# Editing an antibody around a helical tryptophan

A tryptophan projected from a helix in the middle of this binding site, with methionines, small residues and a glycine-rich loop nearby. The target was a YCII-related domain-containing protein from Actinomycetota, possibly one domain of it, and the binder was an antibody Fv. All structures and binding effects described here came from computation, not measurement.

Target: MSKFIYIYNGPATPMDQFTEEQSAEVTAAWGAWMGKVGTAMVDGGAPFGARAAVSDDGSAAAPSELQGYTIVEAADLDAAKALADGLPFMSEGKGRFTLEIFELIDMGM

Starting antibody: VH: EVQLLESGGGLVQPGGSLRLSCAASGFISGTLLQAWVRQAPGKGLEWVSLLFVLGSHPYYADSVKGRFTISRDNSKNTLFLQMNRLRVEDTAVYFCVRLSLKNSEMSVLWGRGTLVTVSS VL: DIQMTQSPSTLSASVGDRVTMTCRASQTVDNNLAWYQQKPGKAPKLLIYQASILKSGIPSRFSGSGSGTEFTLTISSLQPDDVATYYCQQMYGPPTFGLGTKVEIK

H: and L: mark the antibody's heavy and light chains, and unprefixed residues belong to the target. Numbering is sequential along each chain and follows no antibody scheme.

At the start, CDR-H2 covered that tryptophan, Trp30, along with Thr27 and Pro47. CDR-H1 and CDR-H3 met the loop from Met41 to Gly45, while the light chain rested against the helix. Each step was made on the running best and compared with it.

## Step 1: H:L101W/H:S104G

With H:L101W/H:S104G, the modelled interface improved. In CDR-H3, H:Leu101 had lain against Met41 and Val42. The tryptophan covered Gly38 and Met41, keeping the backbone hydrogen bond to Gly44. The backbone bond from position 104 moved from Val42 to Met41.

A flat ring can lie close to a glycine, and a flexible H:Gly104 may have helped the loops meet. Both edits were carried forward.

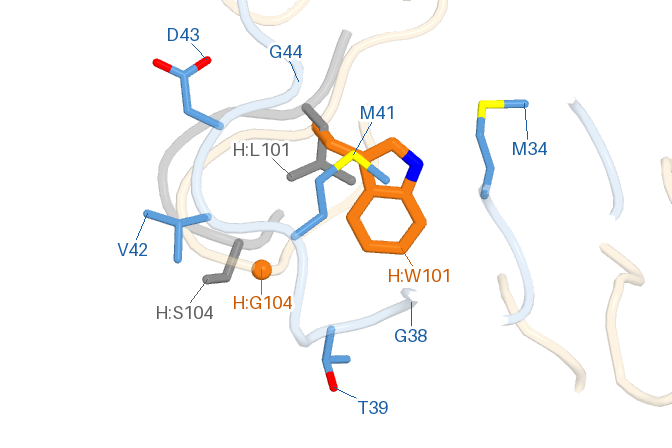
H:L101W/H:S104G near Gly38, Met41, Val42 and Gly44, with old side chains gray, new ones orange and target residues blue. Throughout, dashed lines are the polar contacts of just the one model drawn; the description keeps to bonds found in a majority of the models.

## Step 2: H:Y59W/L:Y92V

H:Y59W/L:Y92V was predicted to be neutral, leaving the running best unchanged. H:Tyr59 in CDR-H2 had covered Ala24 and Thr27, whereas tryptophan held only Thr27. Position 92 in CDR-L3 merely grazed the helix before and after. Another aromatic ring seemed acceptable at heavy position 59.

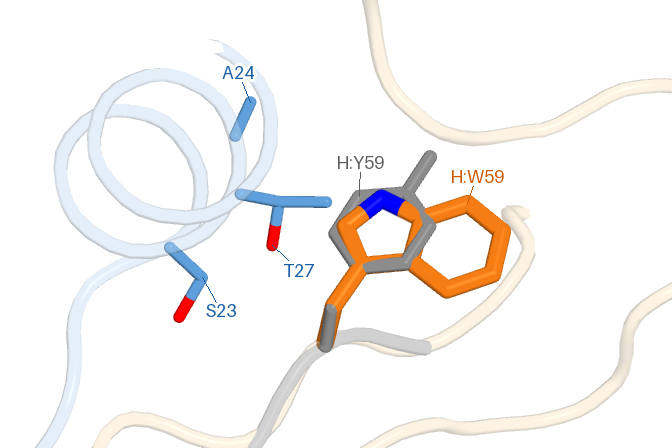
H:Y59W beside Ser23, Ala24 and Thr27.

## Step 3: H:W101D/H:K102E/H:G104T

The calculation strongly disfavored H:W101D/H:K102E/H:G104T. Aspartate kept Met41 and the Gly44 bond but lost Gly38. H:Glu102 skimmed Val42 and Asp43, and H:Thr104 switched its backbone bond to Val42. Trading a broad ring for acidic groups near Asp43 plausibly cost packing and introduced repulsion.

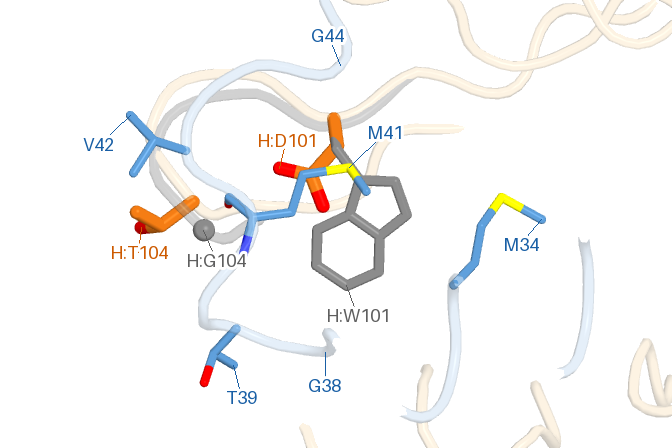
H:W101D and H:G104T near Gly38, Met41, Val42 and Gly44.

## Step 4: H:F52L/L:P95F

H:F52L/L:P95F ranked lower. H:Phe52 in CDR-H2 had spanned Thr27, Trp30 and Met34, while leucine reached Val26 and Trp30. In CDR-L3, L:Phe95 lost the proline's faint touch on Thr27. Poorer coverage of the helix or a reshaped light-chain loop could have been responsible.

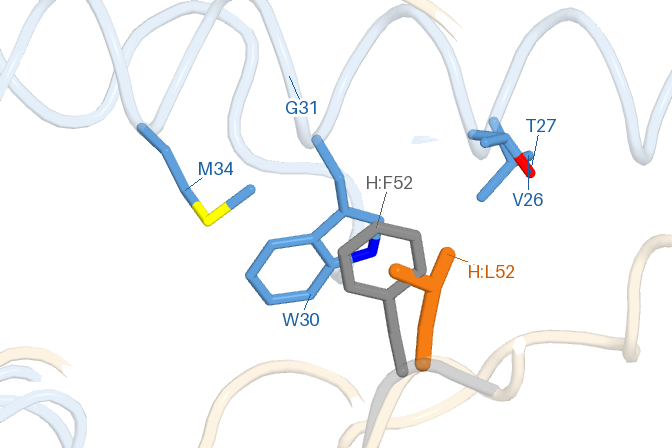
H:F52L among Val26, Thr27, Trp30 and Met34.

## Step 5: H:L50V/H:Y59E

The modelled interface deteriorated with H:L50V/H:Y59E. The shorter H:Val50 no longer reached Thr27. H:Glu59 touched and hydrogen-bonded to Ser23 but gave up Ala24 and Thr27. An exposed hydrogen bond competes with water, and this one probably could not repay the lost packing.

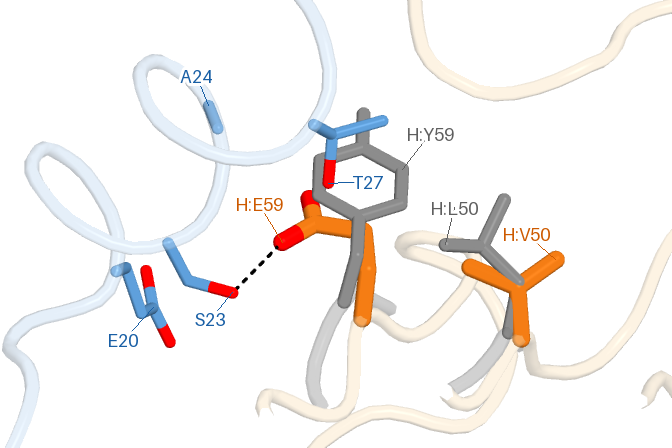
H:Y59E and H:L50V near Ser23, Ala24 and Thr27.

## Step 6: H:Y59V/H:L99K

H:Y59V/H:L99K was expected to reduce affinity. Valine only brushed Thr27, and lysine in CDR-H3 lost the leucine's slight contact with Met34. H:Leu50 also left Thr27, while the framework's H:Asp62 came near the similarly charged Glu20. Valine was probably too short to replace the ring.

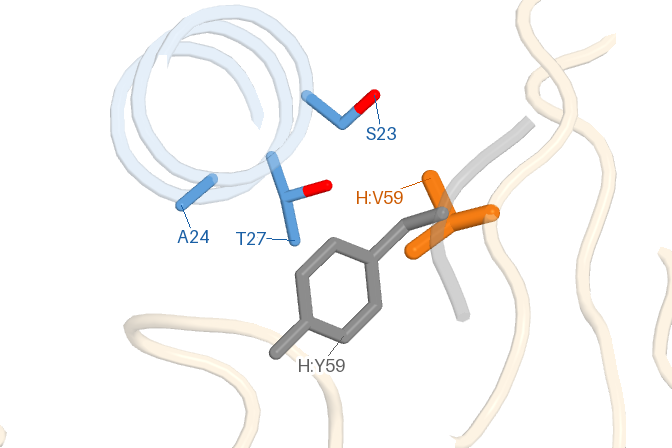
H:Y59V facing Ser23, Ala24 and Thr27.

## Step 7: H:G55S/H:L99S/L:Y92N

H:G55S/H:L99S/L:Y92N ranked about level with the running best and was not kept. H:Ser55 gave CDR-H2 a new contact with Trp30, H:Ser99 fell away from Met34, and L:Asn92 grazed Ala28 and Ala32 as tyrosine had. These peripheral positions appeared to tolerate small polar side chains.

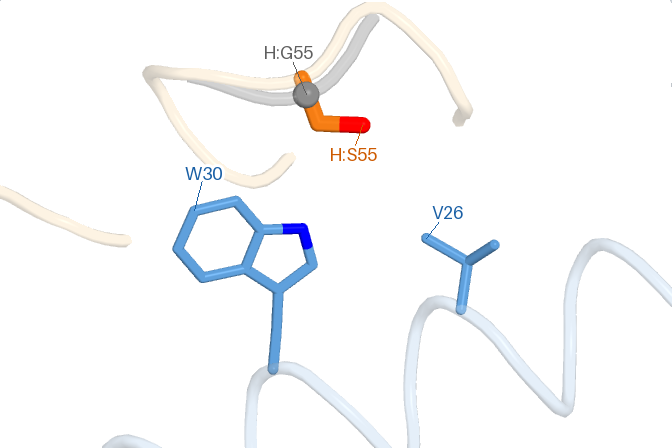
H:G55S near Val26 and Trp30.

## Step 8: H:F52G/H:G55K/H:H57Y

The calculation was essentially indifferent to H:F52G/H:G55K/H:H57Y, so the running best stood. Glycine surrendered the helix contacts of H:Phe52. However, H:Lys55 reached Thr13 and Phe89, bonding to the latter's backbone, and H:Tyr57 added Val26 to the histidine's contact with Phe18. These gains may have offset the missing ring, which was evidently not indispensable in the model.

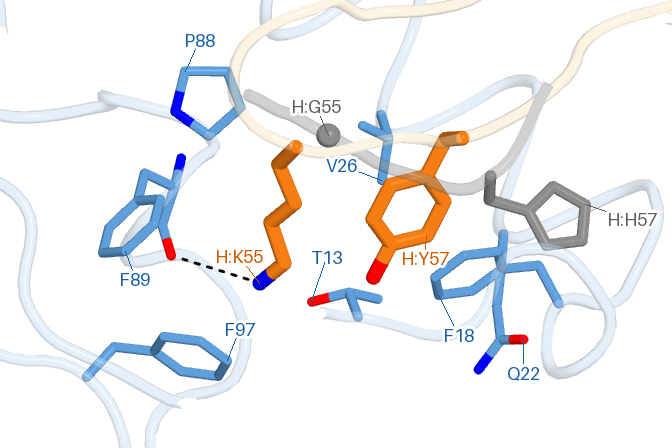
H:H57Y and H:G55K near Thr13, Phe18, Val26 and Phe89.

## Step 9: H:S56G/H:Y59R

H:S56G/H:Y59R was predicted to be deleterious. Position 56 stayed at the fringe of Met15. Arginine stretched along Ser23, Ala24 and Thr27, while H:Leu50 lost Thr27. The contacts did not clearly explain the drop, although a flexible, charged chain may suit this patch less well than a ring.

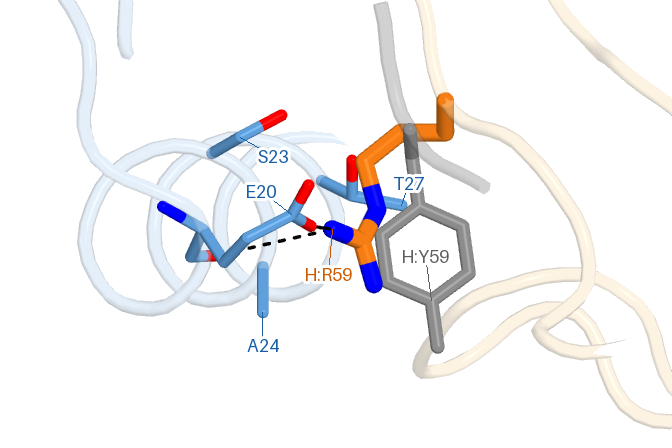
H:Y59R alongside Ser23, Ala24 and Thr27.

## Step 10: H:P58I/L:P94L

H:P58I/L:P94L was expected to enhance affinity, and both edits joined the running best. H:Ile58 in CDR-H2 kept the proline's backbone bond to Ser23 and added contact with Met15. L:Leu94 in CDR-L3 extended from Ala24 to Thr27, which H:Leu50 relinquished.

The unedited H:His57 also settled against Trp30 and Pro88, hydrogen-bonding to Trp30. Replacing rigid prolines may have let both loops fit more closely.

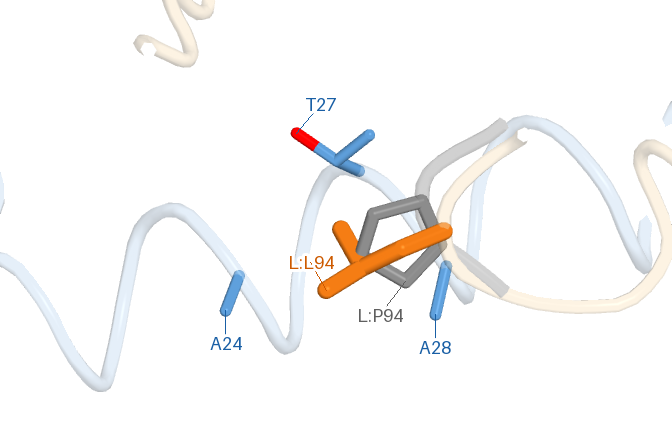
L:P94L beside Ala24, Thr27 and Ala28.

## Step 11: H:F52D/H:L54D

H:F52D/H:L54D ranked far lower. H:Phe52 had covered Thr27 and Trp30, and H:Leu54 had nestled among Tyr8, Trp30 and Pro47. With the aspartates, the complex could not be placed reliably, so their contacts were unknown. Burying charges in this hydrophobic patch would likely be costly.

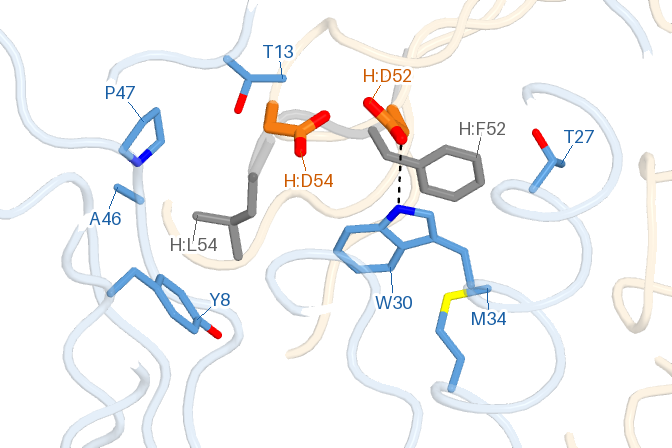
H:L54D and H:F52D with Tyr8, Thr27, Trp30 and Pro47.

## Step 12: L:Q50H/L:P95N

The modelled interface deteriorated sharply with L:Q50H/L:P95N. L:Gln50 in CDR-L2 had skimmed Gly35, Gly38 and Thr39, but histidine skimmed only Gly35. L:Asn95 made no lasting contact.

Larger losses occurred elsewhere: L:Asn32 lost its bond to the Gly31 backbone, and H:His57 its packing with Trp30 and Pro88. The edited residues may have helped position their neighbors.

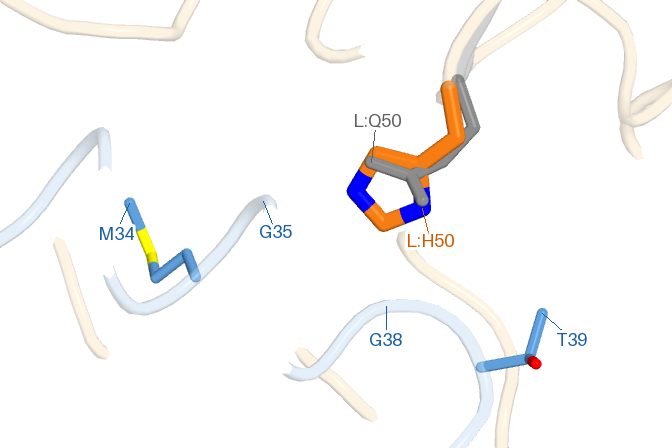
L:Q50H near Gly35, Gly38 and Thr39.

## Step 13: H:F52L/L:G93T

H:F52L/L:G93T was predicted to be strongly deleterious. Leucine retained Thr27 and Trp30 and added Val26, while threonine in CDR-L3 pressed closer to Ala28. Yet H:His57 lost Pro88 and both its packing and hydrogen bond with Trp30. Either edit could have disturbed that arrangement, apparently outweighing the local gains.

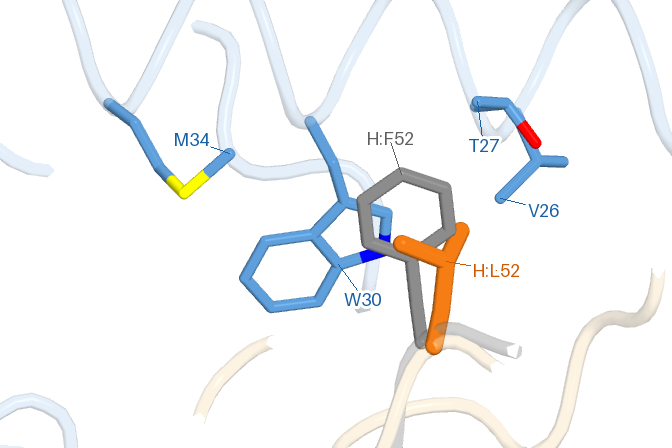
H:F52L against Val26, Thr27 and Trp30.

## Step 14: H:V53F/L:L94W

The calculation disfavored H:V53F/L:L94W. H:Val53 had touched Pro47, and phenylalanine added Tyr8, Trp30 and Ala46. But L:Trp94 lost Ala24 and only brushed Thr27, while H:His57, H:Ile58 and H:Tyr59 lost Phe18, Met15 and Ala24, respectively. The added bulk may have shifted the antibody on the helix.

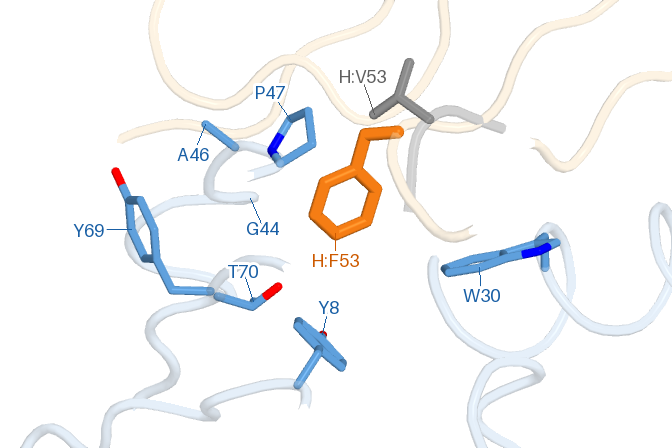
H:V53F among Tyr8, Trp30, Ala46 and Pro47.

## Step 15: H:I58L/H:W101L

H:I58L/H:W101L ranked below the running best. H:Leu58 reproduced the isoleucine's contacts. H:Leu101 kept Met41 and the Gly44 bond but exchanged Gly38 for Met34, and H:Leu32 in CDR-H1 lost Met41. This pointed to the tryptophan as the likelier loss, though neither edit was tested alone.

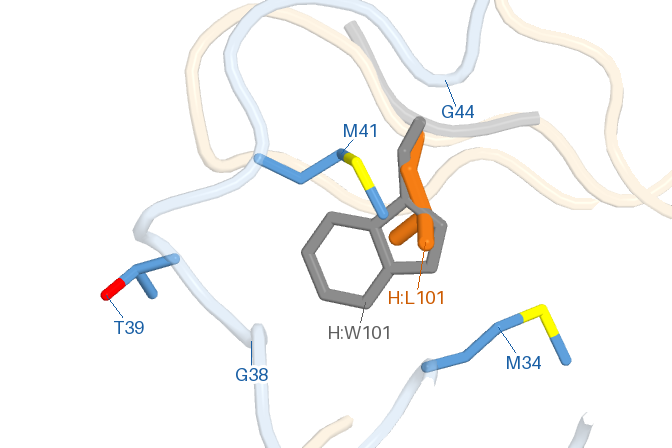
H:W101L near Met34, Gly38, Met41 and Gly44.

## Step 16: H:V53I/L:N32L

H:V53I/L:N32L was expected to reduce affinity substantially. Isoleucine met Pro47 just as valine had. In CDR-L1, leucine could not replace the asparagine's hydrogen bond to the Gly31 backbone and only grazed the helix. The missing polar group was the most evident explanation.

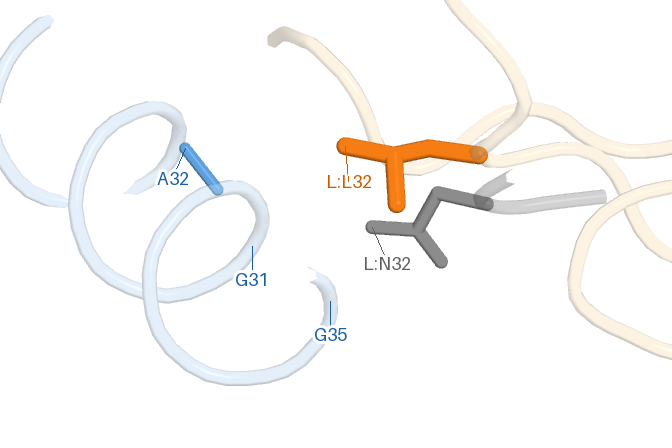
L:N32L facing Gly31, Ala32 and Gly35.

## Step 17: H:T31V/H:K102L/L:I53L

H:T31V/H:K102L/L:I53L was predicted to be beneficial, and all three edits were kept. H:Val31 in CDR-H1 and L:Leu53 in CDR-L2 remained marginal, near Gly45 and Thr39 respectively. H:Leu102 rested against Asp43, which lysine had only brushed. The lysine had formed no salt bridge there, so closer packing may have been worth more than its charge.

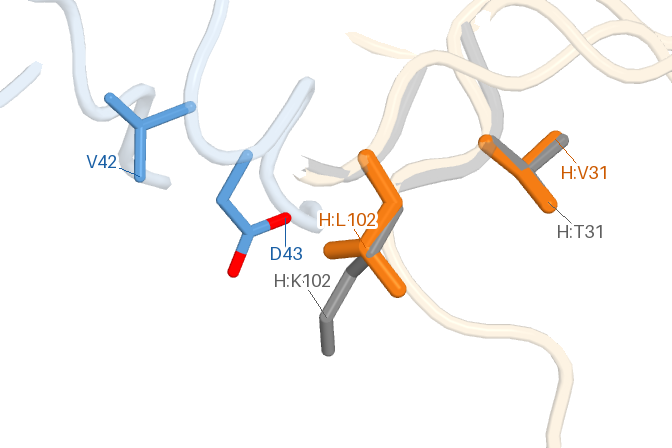
H:K102L and H:T31V with Val42 and Asp43.

## Step 18: H:G30Y/H:L32M

With H:G30Y/H:L32M, the modelled interface deteriorated. In CDR-H1, H:Tyr30 formed a backbone bond to Gly45, which the glycine had only skimmed in the running best. H:Met32 matched the leucine's contacts with Met34, Met41 and Gly44. Nothing in these contacts accounted for the decline.

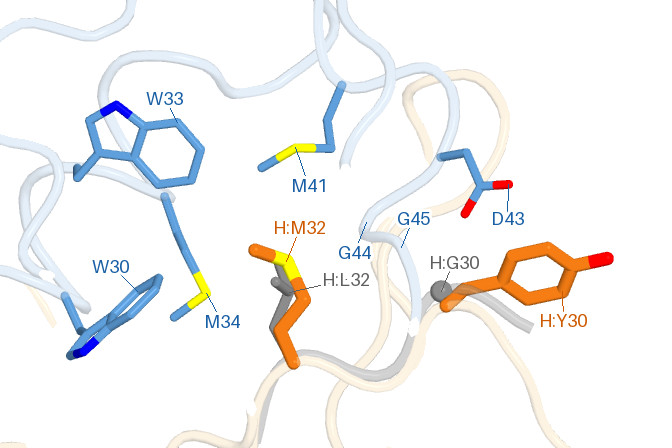
H:L32M and H:G30Y near Met34, Met41, Gly44 and Gly45.

## The final design

The overall best came from step 17 and carried H:T31V/H:P58I/H:L101W/H:K102L/H:S104G/L:I53L/L:P94L. It ranked far above the start, with a confidently predicted interface.

Final antibody: VH: EVQLLESGGGLVQPGGSLRLSCAASGFISGVLLQAWVRQAPGKGLEWVSLLFVLGSHIYYADSVKGRFTISRDNSKNTLFLQMNRLRVEDTAVYFCVRLSWLNGEMSVLWGRGTLVTVSS VL: DIQMTQSPSTLSASVGDRVTMTCRASQTVDNNLAWYQQKPGKAPKLLIYQASLLKSGIPSRFSGSGSGTEFTLTISSLQPDDVATYYCQQMYGLPTFGLGTKVEIK

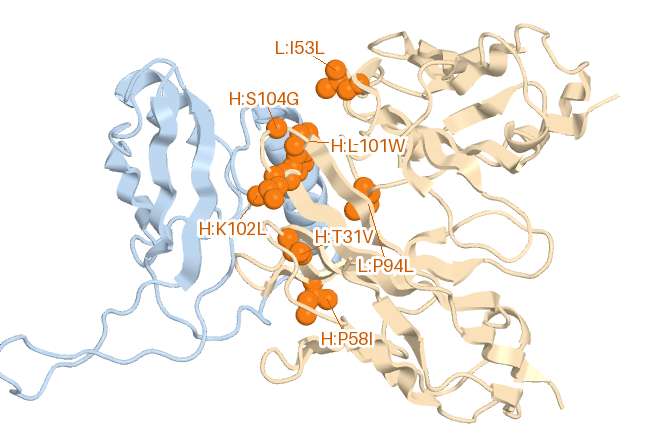
The final complex, with the target pale blue, the antibody pale orange and side chains differing from the start as orange spheres.

## What the target wants

Because edits came in groups, preferences at single positions remained inferences. Around Trp30, the predictions favored hydrophobic cover from H:Phe52, H:Val53 and H:Leu54, with H:His57 supplying both packing and a hydrogen bond. The ring at heavy position 52 was dispensable only alongside other CDR-H2 edits.

Along the helix, they favored an aromatic at heavy position 59, a medium aliphatic residue such as L:Leu94, and polar L:Asn32 and L:Gln50 bonding to the Gly31 and Gly35 backbones. H:Lys65 formed a salt bridge with Glu20, despite the nearby H:Asp62.

At the target's loop, they favored H:Leu32 against Met34 and Met41, a broad H:Trp101 over Gly38 and Met41, and H:Leu102 beside Asp43. Backbone bonds from H:Trp101, H:Asn103 and H:Gly104 completed that contact.

The predictions argued against acidic residues near Trp30 or Asp43, short or charged replacements for H:Tyr59, and removing the polar group of L:Asn32. Replacing L:Pro95 or adding bulk at H:Val53 also accompanied lower rankings. New contacts were poor guides on their own when established ones disappeared elsewhere.